Student: The target is FK506-binding protein 1, with this sequence: MSEELPQIEIVQEGDNTTFAKPGDTVTIHYDGKLTNGKEFDSSRKRGKPFTCTVGVGQVIKGWDISLTNNYGKGGANLPKISKGTKAILTIPPNLAYGPRGIPPIIGPNETLVFEVELLGVNGQ

The starting nanobody is: DVQLVESGGGLVQPGGSLRLSCAASGRTFSIGNMGWFRQAPGKEREFIGAIIWSSGLAYYALSEYGRFTISRDNSKNTLYLQMNSLRPEDTAVYYCAATPHLLSDDPKTFAYWGQGTLVTVSS

Predicted complex (target, then binder):
Amino acid sequence: MSEELPQIEIVQEGDNTTFAKPGDTVTIHYDGKLTNGKEFDSSRKRGKPFTCTVGVGQVIKGWDISLTNNYGKGGANLPKISKGTKAILTIPPNLAYGPRGIPPIIGPNETLVFEVELLGVNGQ
Amino acid sequence: DVQLVESGGGLVQPGGSLRLSCAASGRTFSIGNMGWFRQAPGKEREFIGAIIWSSGLAYYALSEYGRFTISRDNSKNTLYLQMNSLRPEDTAVYYCAATPHLLSDDPKTFAYWGQGTLVTVSS
Repeated sequence: MSEELPQIEIVQEGDNTTFAKPGDTVTIHYDGKLTNGKEFDSSRKRGKPFTCTVGVGQVIKGWDISLTNNYGKGGANLPKISKGTKAILTIPPNLAYGPRGIPPIIGPNETLVFEVELLGVNGQ
Repeated sequence: DVQLVESGGGLVQPGGSLRLSCAASGRTFSIGNMGWFRQAPGKEREFIGAIIWSSGLAYYALSEYGRFTISRDNSKNTLYLQMNSLRPEDTAVYYCAATPHLLSDDPKTFAYWGQGTLVTVSS
């Protein structure tokens, strides 16, 4: 148990050619929920996609790992996410906000569930 | 090109209240979250809390939960920090900041910063 990885379930395949690498900018729609189903954030409800740089600690570690395929290293049962992919990411607390959480929205040691859609990589 | 300007700082007695404002201008519509940090002399910049701009849902550092309230006025592009039950330990320069990131409490993830407003809590 030397490394914990997020769980990724592919809901819709992407193009299987366009993948993000560490340092790339991605554009994503996401819906974030606690394991009890309570939604805490949604880019769709914000009315616009979210843009971030992956693999550099700009977002929670579970996102960095999921979107870059573990910084290019892969992992057992870690599907790749390409442009156009819709996926469900289940992110354990040590890859999210850990024992401190972000009160009152996210409590201690919360597992987070994200429904994501990768819309673009570096503007493509 | 977001500009953030804090106001409302000053001298207040222990137990008192103060409301800080942060006016945002420029391309603020692309900003995901806005929040407050503070820095006491000789200390590192400390997260107080932030608000998800689109929903108005606020979140806080555990140590500040209960005394401080963050709100916003979307029509004025203005973020507020209501501070109650102030203590001398709250003396600091208070900074407004903004980030496109998901929920974050790390100053390194905030891309835009105001110049700060001084709050002094002293009897």

Tutor: All structures and binding changes here are computed predictions, not measurements.

Student: With each chain numbered sequentially, what does A58L in the binder's CDR2 do?

Tutor: The starting design, our reference, has no reliable pose, so A58 has no known partners. Predicted binding is about the same with leucine. The larger side chain leaves the pose unresolved, and the reference stays.

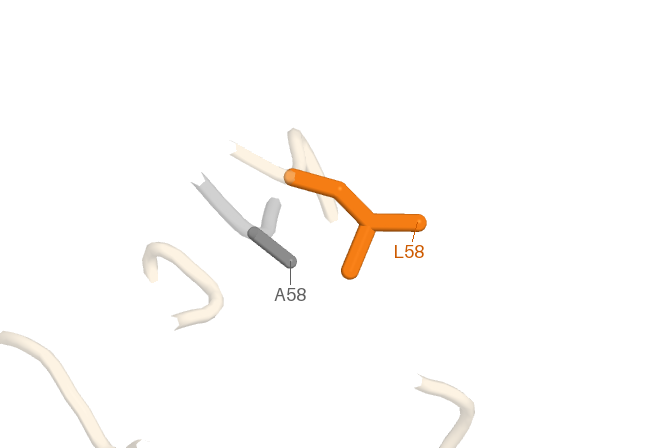
A58L is shown with no target residue near enough to draw; close-ups color old side chains gray, new ones orange and target residues blue. In every panel, a dashed line is a polar contact in that particular model; only those that persist from model to model count as bonds in the text.

Student: What about N33S in CDR1?

Tutor: The contacts of N33 are likewise unknown. Serine is expected to hurt binding and is dropped. This design cannot be placed confidently either, so the cause is unclear.

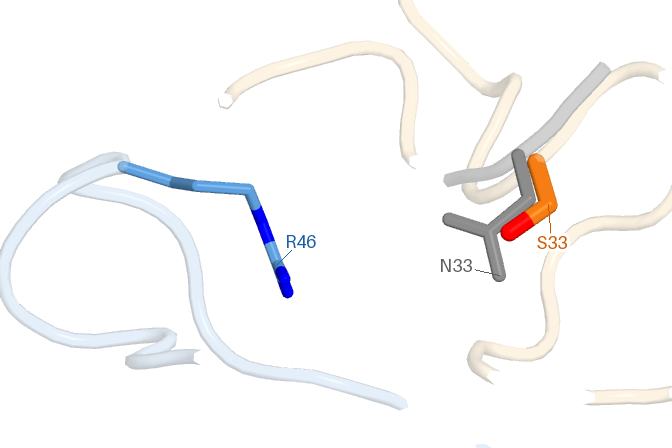
N33S is shown with target R46.

Student: And L103Y in CDR3?

Tutor: L103 has no assignable partners in the reference. The replacement is predicted to impair binding, so leucine stays. Tyrosine is bulkier and more polar, but no dependable pose shows whether that matters.

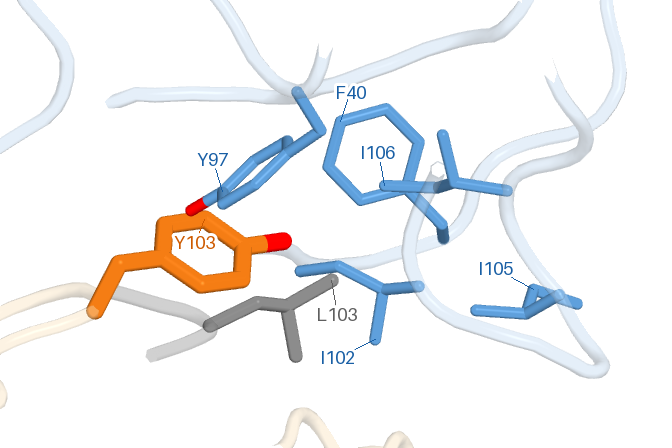
L103Y is shown among target F40, Y97, I102, I105 and I106.

Student: How does A58P fare together with K108E in CDR3?

Tutor: Neither original residue can be placed against the target. The pair is expected to hurt binding and is set aside. Proline restricts the backbone and glutamate reverses a charge, but the pose is still uncertain and their effects cannot be separated.

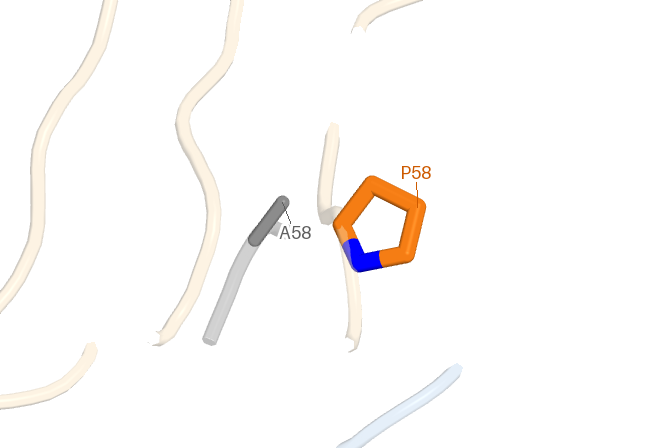
A58P is shown with no target residue close enough to draw.

Student: What does L102D in CDR3 do?

Tutor: L102 has no defined partners in the reference. Aspartate here is predicted to impair binding and is not kept. It trades a hydrophobic side chain for a charged one, but the pose remains too uncertain to explain the result.

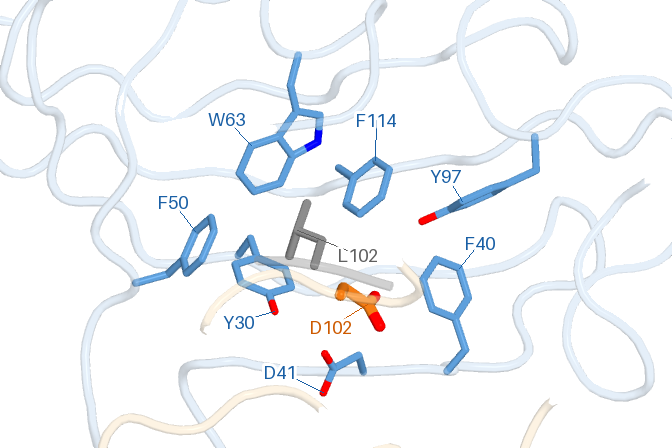
L102D is shown among target Y30, F40, D41, F50, W63, Y97 and F114.

Student: What happens with N33D?

Tutor: N33 again has no defined contacts. Aspartate is predicted to improve binding greatly, and this design becomes the reference. A credible pose emerges, with binder D33 forming a salt bridge to R46 in a target helix. Aspartate is close to asparagine in shape, and neutral serine fares worse than either, so the negative charge is probably what counts.

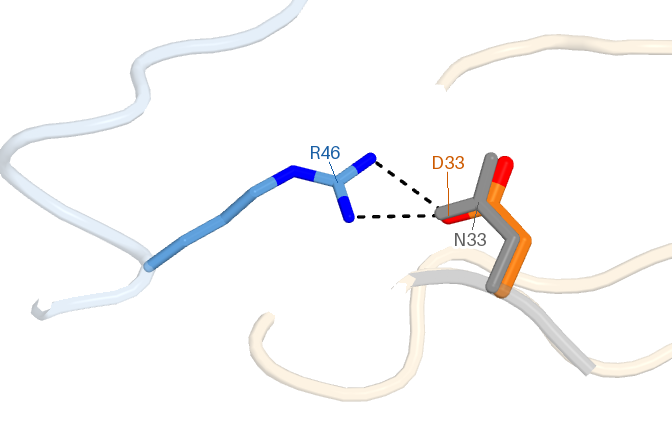
N33D is shown with target R46.

Student: What about A58Y with Y59L in CDR2?

Tutor: Binder A58 grazes target P104 and I105, while Y59 rests against target I102 and I105. The pair is expected to hurt binding badly and is dropped. The pose becomes unreliable, perhaps through crowding at 58 or the loss of tyrosine's particular fit at 59.

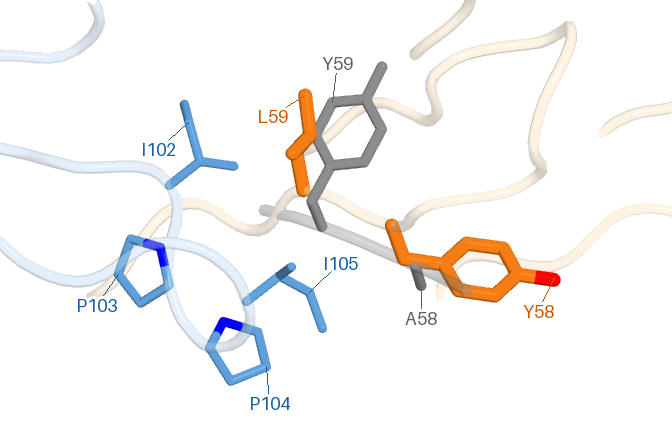
A58Y and Y59L are shown with target I102, P103, P104 and I105.

Student: And L103Y with D105Q in CDR3?

Tutor: Binder L103 lies against target F40, D41 and I102, with its backbone hydrogen-bonded to target Y97. Binder D105 forms a salt bridge with target R100. Together the replacements are predicted to impair binding severely, so the reference stands. No trustworthy pose remains. Glutamine cannot keep the charge pairing, and tyrosine may fit poorly, consistent with its earlier result alone.

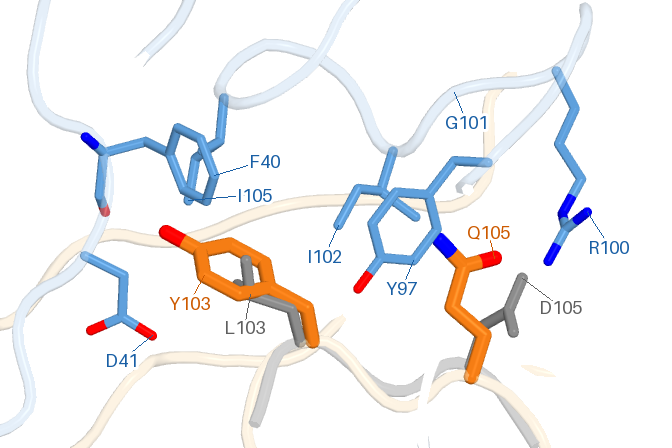
L103Y and D105Q are laid onto the earlier pose, near target F40, D41, Y97, R100 and I102.

Student: What do H101Y and T109D do in that same loop?

Tutor: Binder H101 contacts target F50 and Q58, hydrogen-bonding to the latter, while T109 only brushes Q58. This combination is expected to hurt binding greatly and is not kept. Y101 retains those contacts and adds target C52, and D109 still brushes Q58. However, binder L102 loses its packing against target W63, so the loop may sit less well. Neither replacement can be singled out.

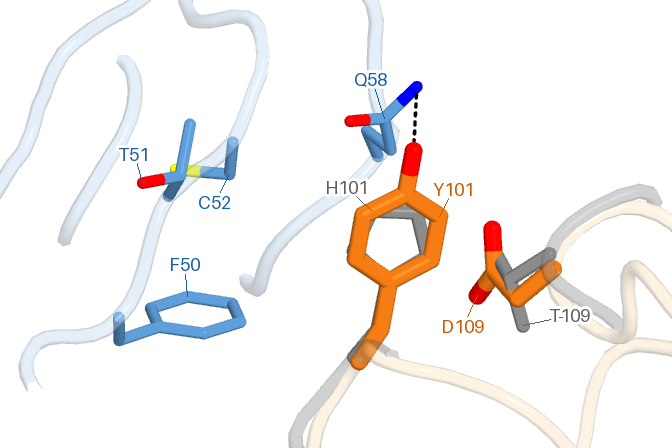
H101Y and T109D are shown with target F50, T51, C52 and Q58.

Student: How about Y59F?

Tutor: Y59 sits against target I102 and I105. Removing just its hydroxyl is predicted to impair binding sharply, so tyrosine stays. The design has no convincing pose. An aromatic ring alone seems insufficient, though the contacts do not explain why.

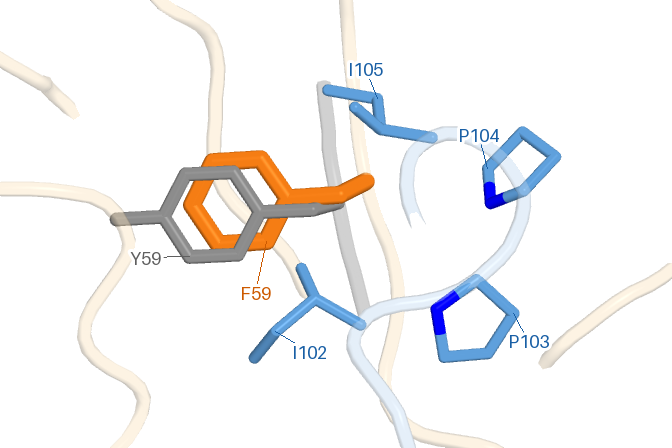
Y59F is shown beside target I102, P103, P104 and I105.

Student: What about I31A in CDR1?

Tutor: I31 makes only glancing contact with target K48. Alanine is expected to help binding, and joins D33 in the new reference. A31 packs against K48, and its backbone hydrogen-bonds to target R46. Meanwhile, backbone bonds from binder F29 to K48 and binder G32 to R46 disappear. The smaller side chain may let the loop settle differently.

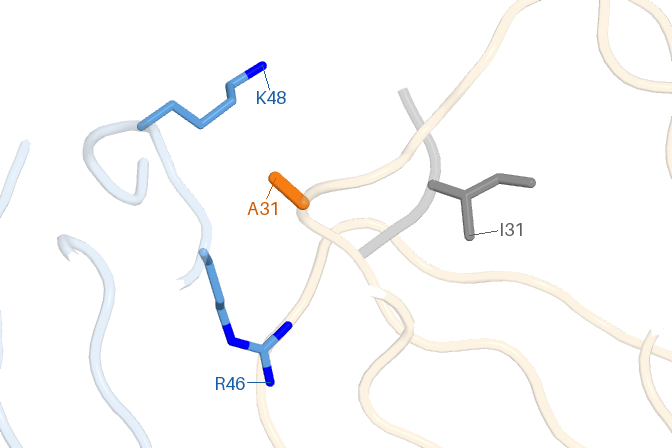
I31A is shown with target R46 and K48, the old binder laid onto the new pose.

Student: And Y59H with D105I?

Tutor: Y59 leans on target I102 and I105, and D105 pairs with target R100. These replacements are predicted to impair binding greatly, and both are discarded. H59 keeps both packing partners and binder H101 gains packing against target F50, but the new isoleucine merely skims target I102. Losing the salt bridge is a plausible cause, although histidine at 59 may contribute.

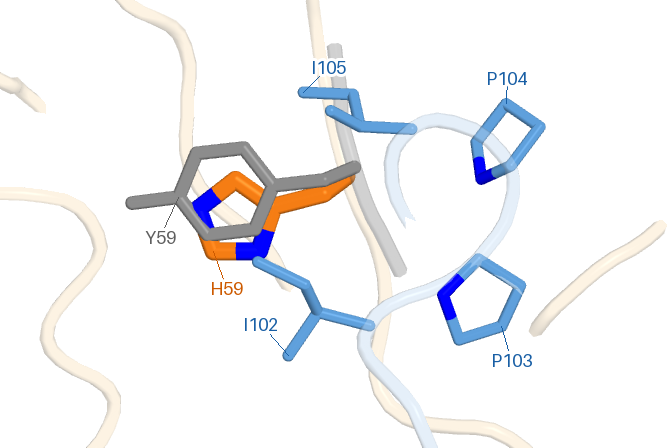
Y59H is shown with target I102, P103, P104 and I105.

Student: What does L103V do?

Tutor: In this reference, L103 contacts target F40 and I102 and hydrogen-bonds to target Y97 through its backbone. Valine is expected to hurt binding, so leucine remains. V103 keeps the Y97 bond and I102 contact, and adds target D41 and I105, including a backbone bond to D41. It loses F40, however, and binder H101 shifts its packing from target Q58 to F50. Leucine's reach toward F40 may matter more than the added contacts.

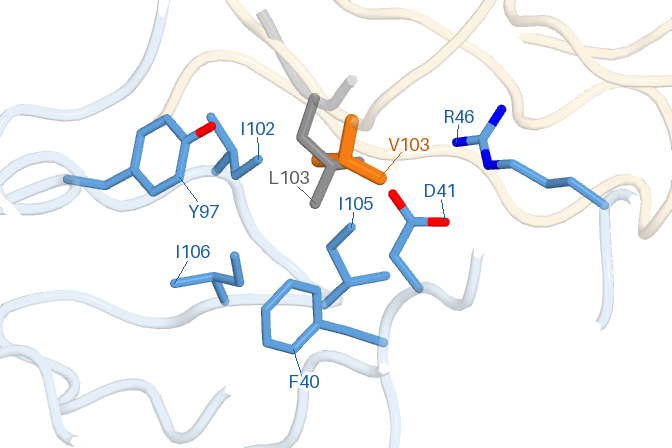
L103V is shown among target F40, D41, Y97, I102 and I105.

Student: How does T109Q fare?

Tutor: T109 lightly touches target Q58. Predicted binding is essentially unchanged, and the reference stays. Glutamine packs against Q58 and hydrogen-bonds to the backbone of target G57, but the cost of ordering a flexible side chain may offset that.

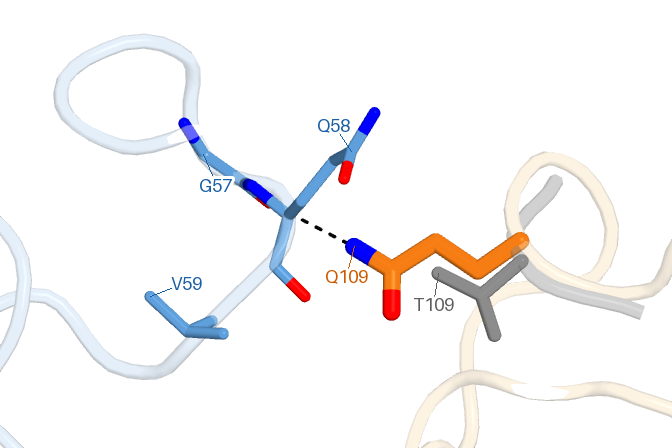
T109Q is shown with target G57, Q58 and V59.

Student: What about S54W in CDR2 with L103H?

Tutor: S54 grazes target K45 and R46, while L103 contacts target F40, I102 and Y97. The pair is predicted to impair binding severely and is dropped. The binder can no longer be placed reliably. Tryptophan may crowd the target helix, or polar histidine may suit the hydrophobic patch poorly.

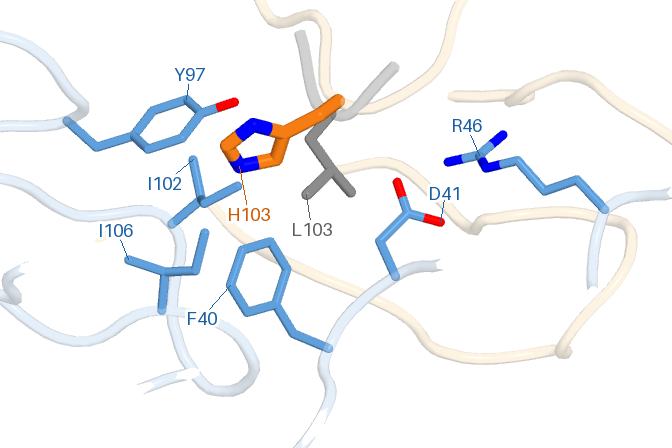
L103H is laid onto the earlier pose, near target F40, D41, Y97 and I102.

Student: And S54Q alone?

Tutor: Serine has only those light contacts with target K45 and R46. Glutamine is expected to hurt binding badly, so serine stays. Again the pose is uncertain. The results for both larger residues tried here are consistent with limited room beside the helix.

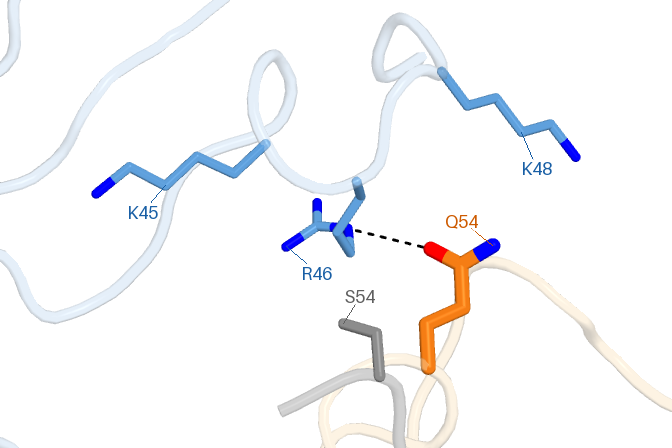
S54Q is shown with target K45, R46 and K48.

Student: What happens with G32R in CDR1?

Tutor: G32 just reaches target R46. Arginine is predicted to impair binding greatly and is not kept. No dependable pose results. A long, positive side chain could repel R46 or disturb a loop shape that needs glycine.

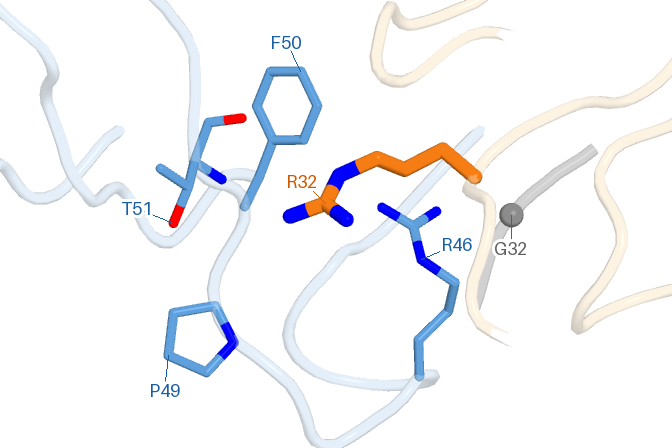
G32R is shown with target R46, P49, F50 and T51.

Student: And L57S in CDR2 with L102T?

Tutor: L57 skims target F40 and I105, while L102 packs against target Y30, F50 and W63. The pair is expected to help binding and enters the reference. S57 retains a light touch on I105. T102 loses W63 but keeps Y30 and F50, adding a hydrogen bond to Y30. That bond may contribute to the gain, but neither replacement is tested alone, so neither can take the credit.

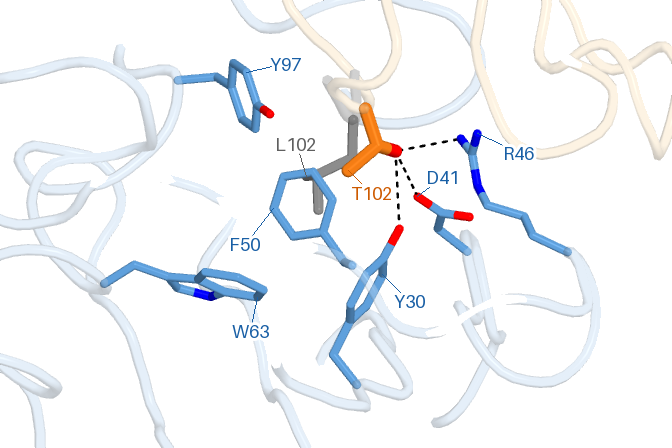
L102T is shown among target Y30, D41, R46, F50, W63 and Y97.

Student: Which design is best overall?

Tutor: The one carrying I31A, N33D, L57S and L102T: DVQLVESGGGLVQPGGSLRLSCAASGRTFSAGDMGWFRQAPGKEREFIGAIIWSSGSAYYALSEYGRFTISRDNSKNTLYLQMNSLRPEDTAVYYCAATPHTLSDDPKTFAYWGQGTLVTVSS

It is predicted to bind far better than the start, with moderate confidence in its interface.

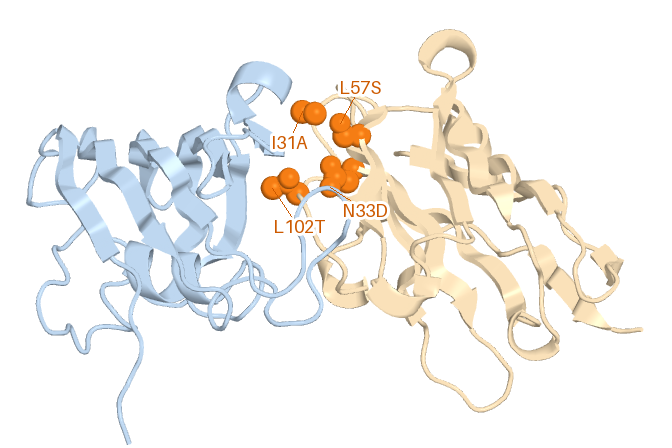
The final complex shows the target in pale blue, the binder in pale orange and side chains differing from the start as orange spheres.

Student: What does this target want from a binder?

Tutor: The predictions favor aspartates at binder positions 33 and 105, facing target R46 and R100, with the clearest evidence at 33. They favor small residues at 31 and 32, whose backbones both bond to R46 in the final model, and serine at 54.

For packing, they favor binder Y59 against target I102 and I105, and binder L103 against target F40 and I102. Binder H101 covers target F50 and Q58, while the binder's framework residues Y60, L62 and Y65 meet the target loop around P103. Threonine at binder position 102, favored together with S57, offers packing and a hydrogen bond to target Y30.

In the binder, the predictions disfavor bulk at 54, arginine at 32, aspartate at 102 and every tested design that replaces Y59 or L103. Extra contacts alone do not ensure better predicted binding.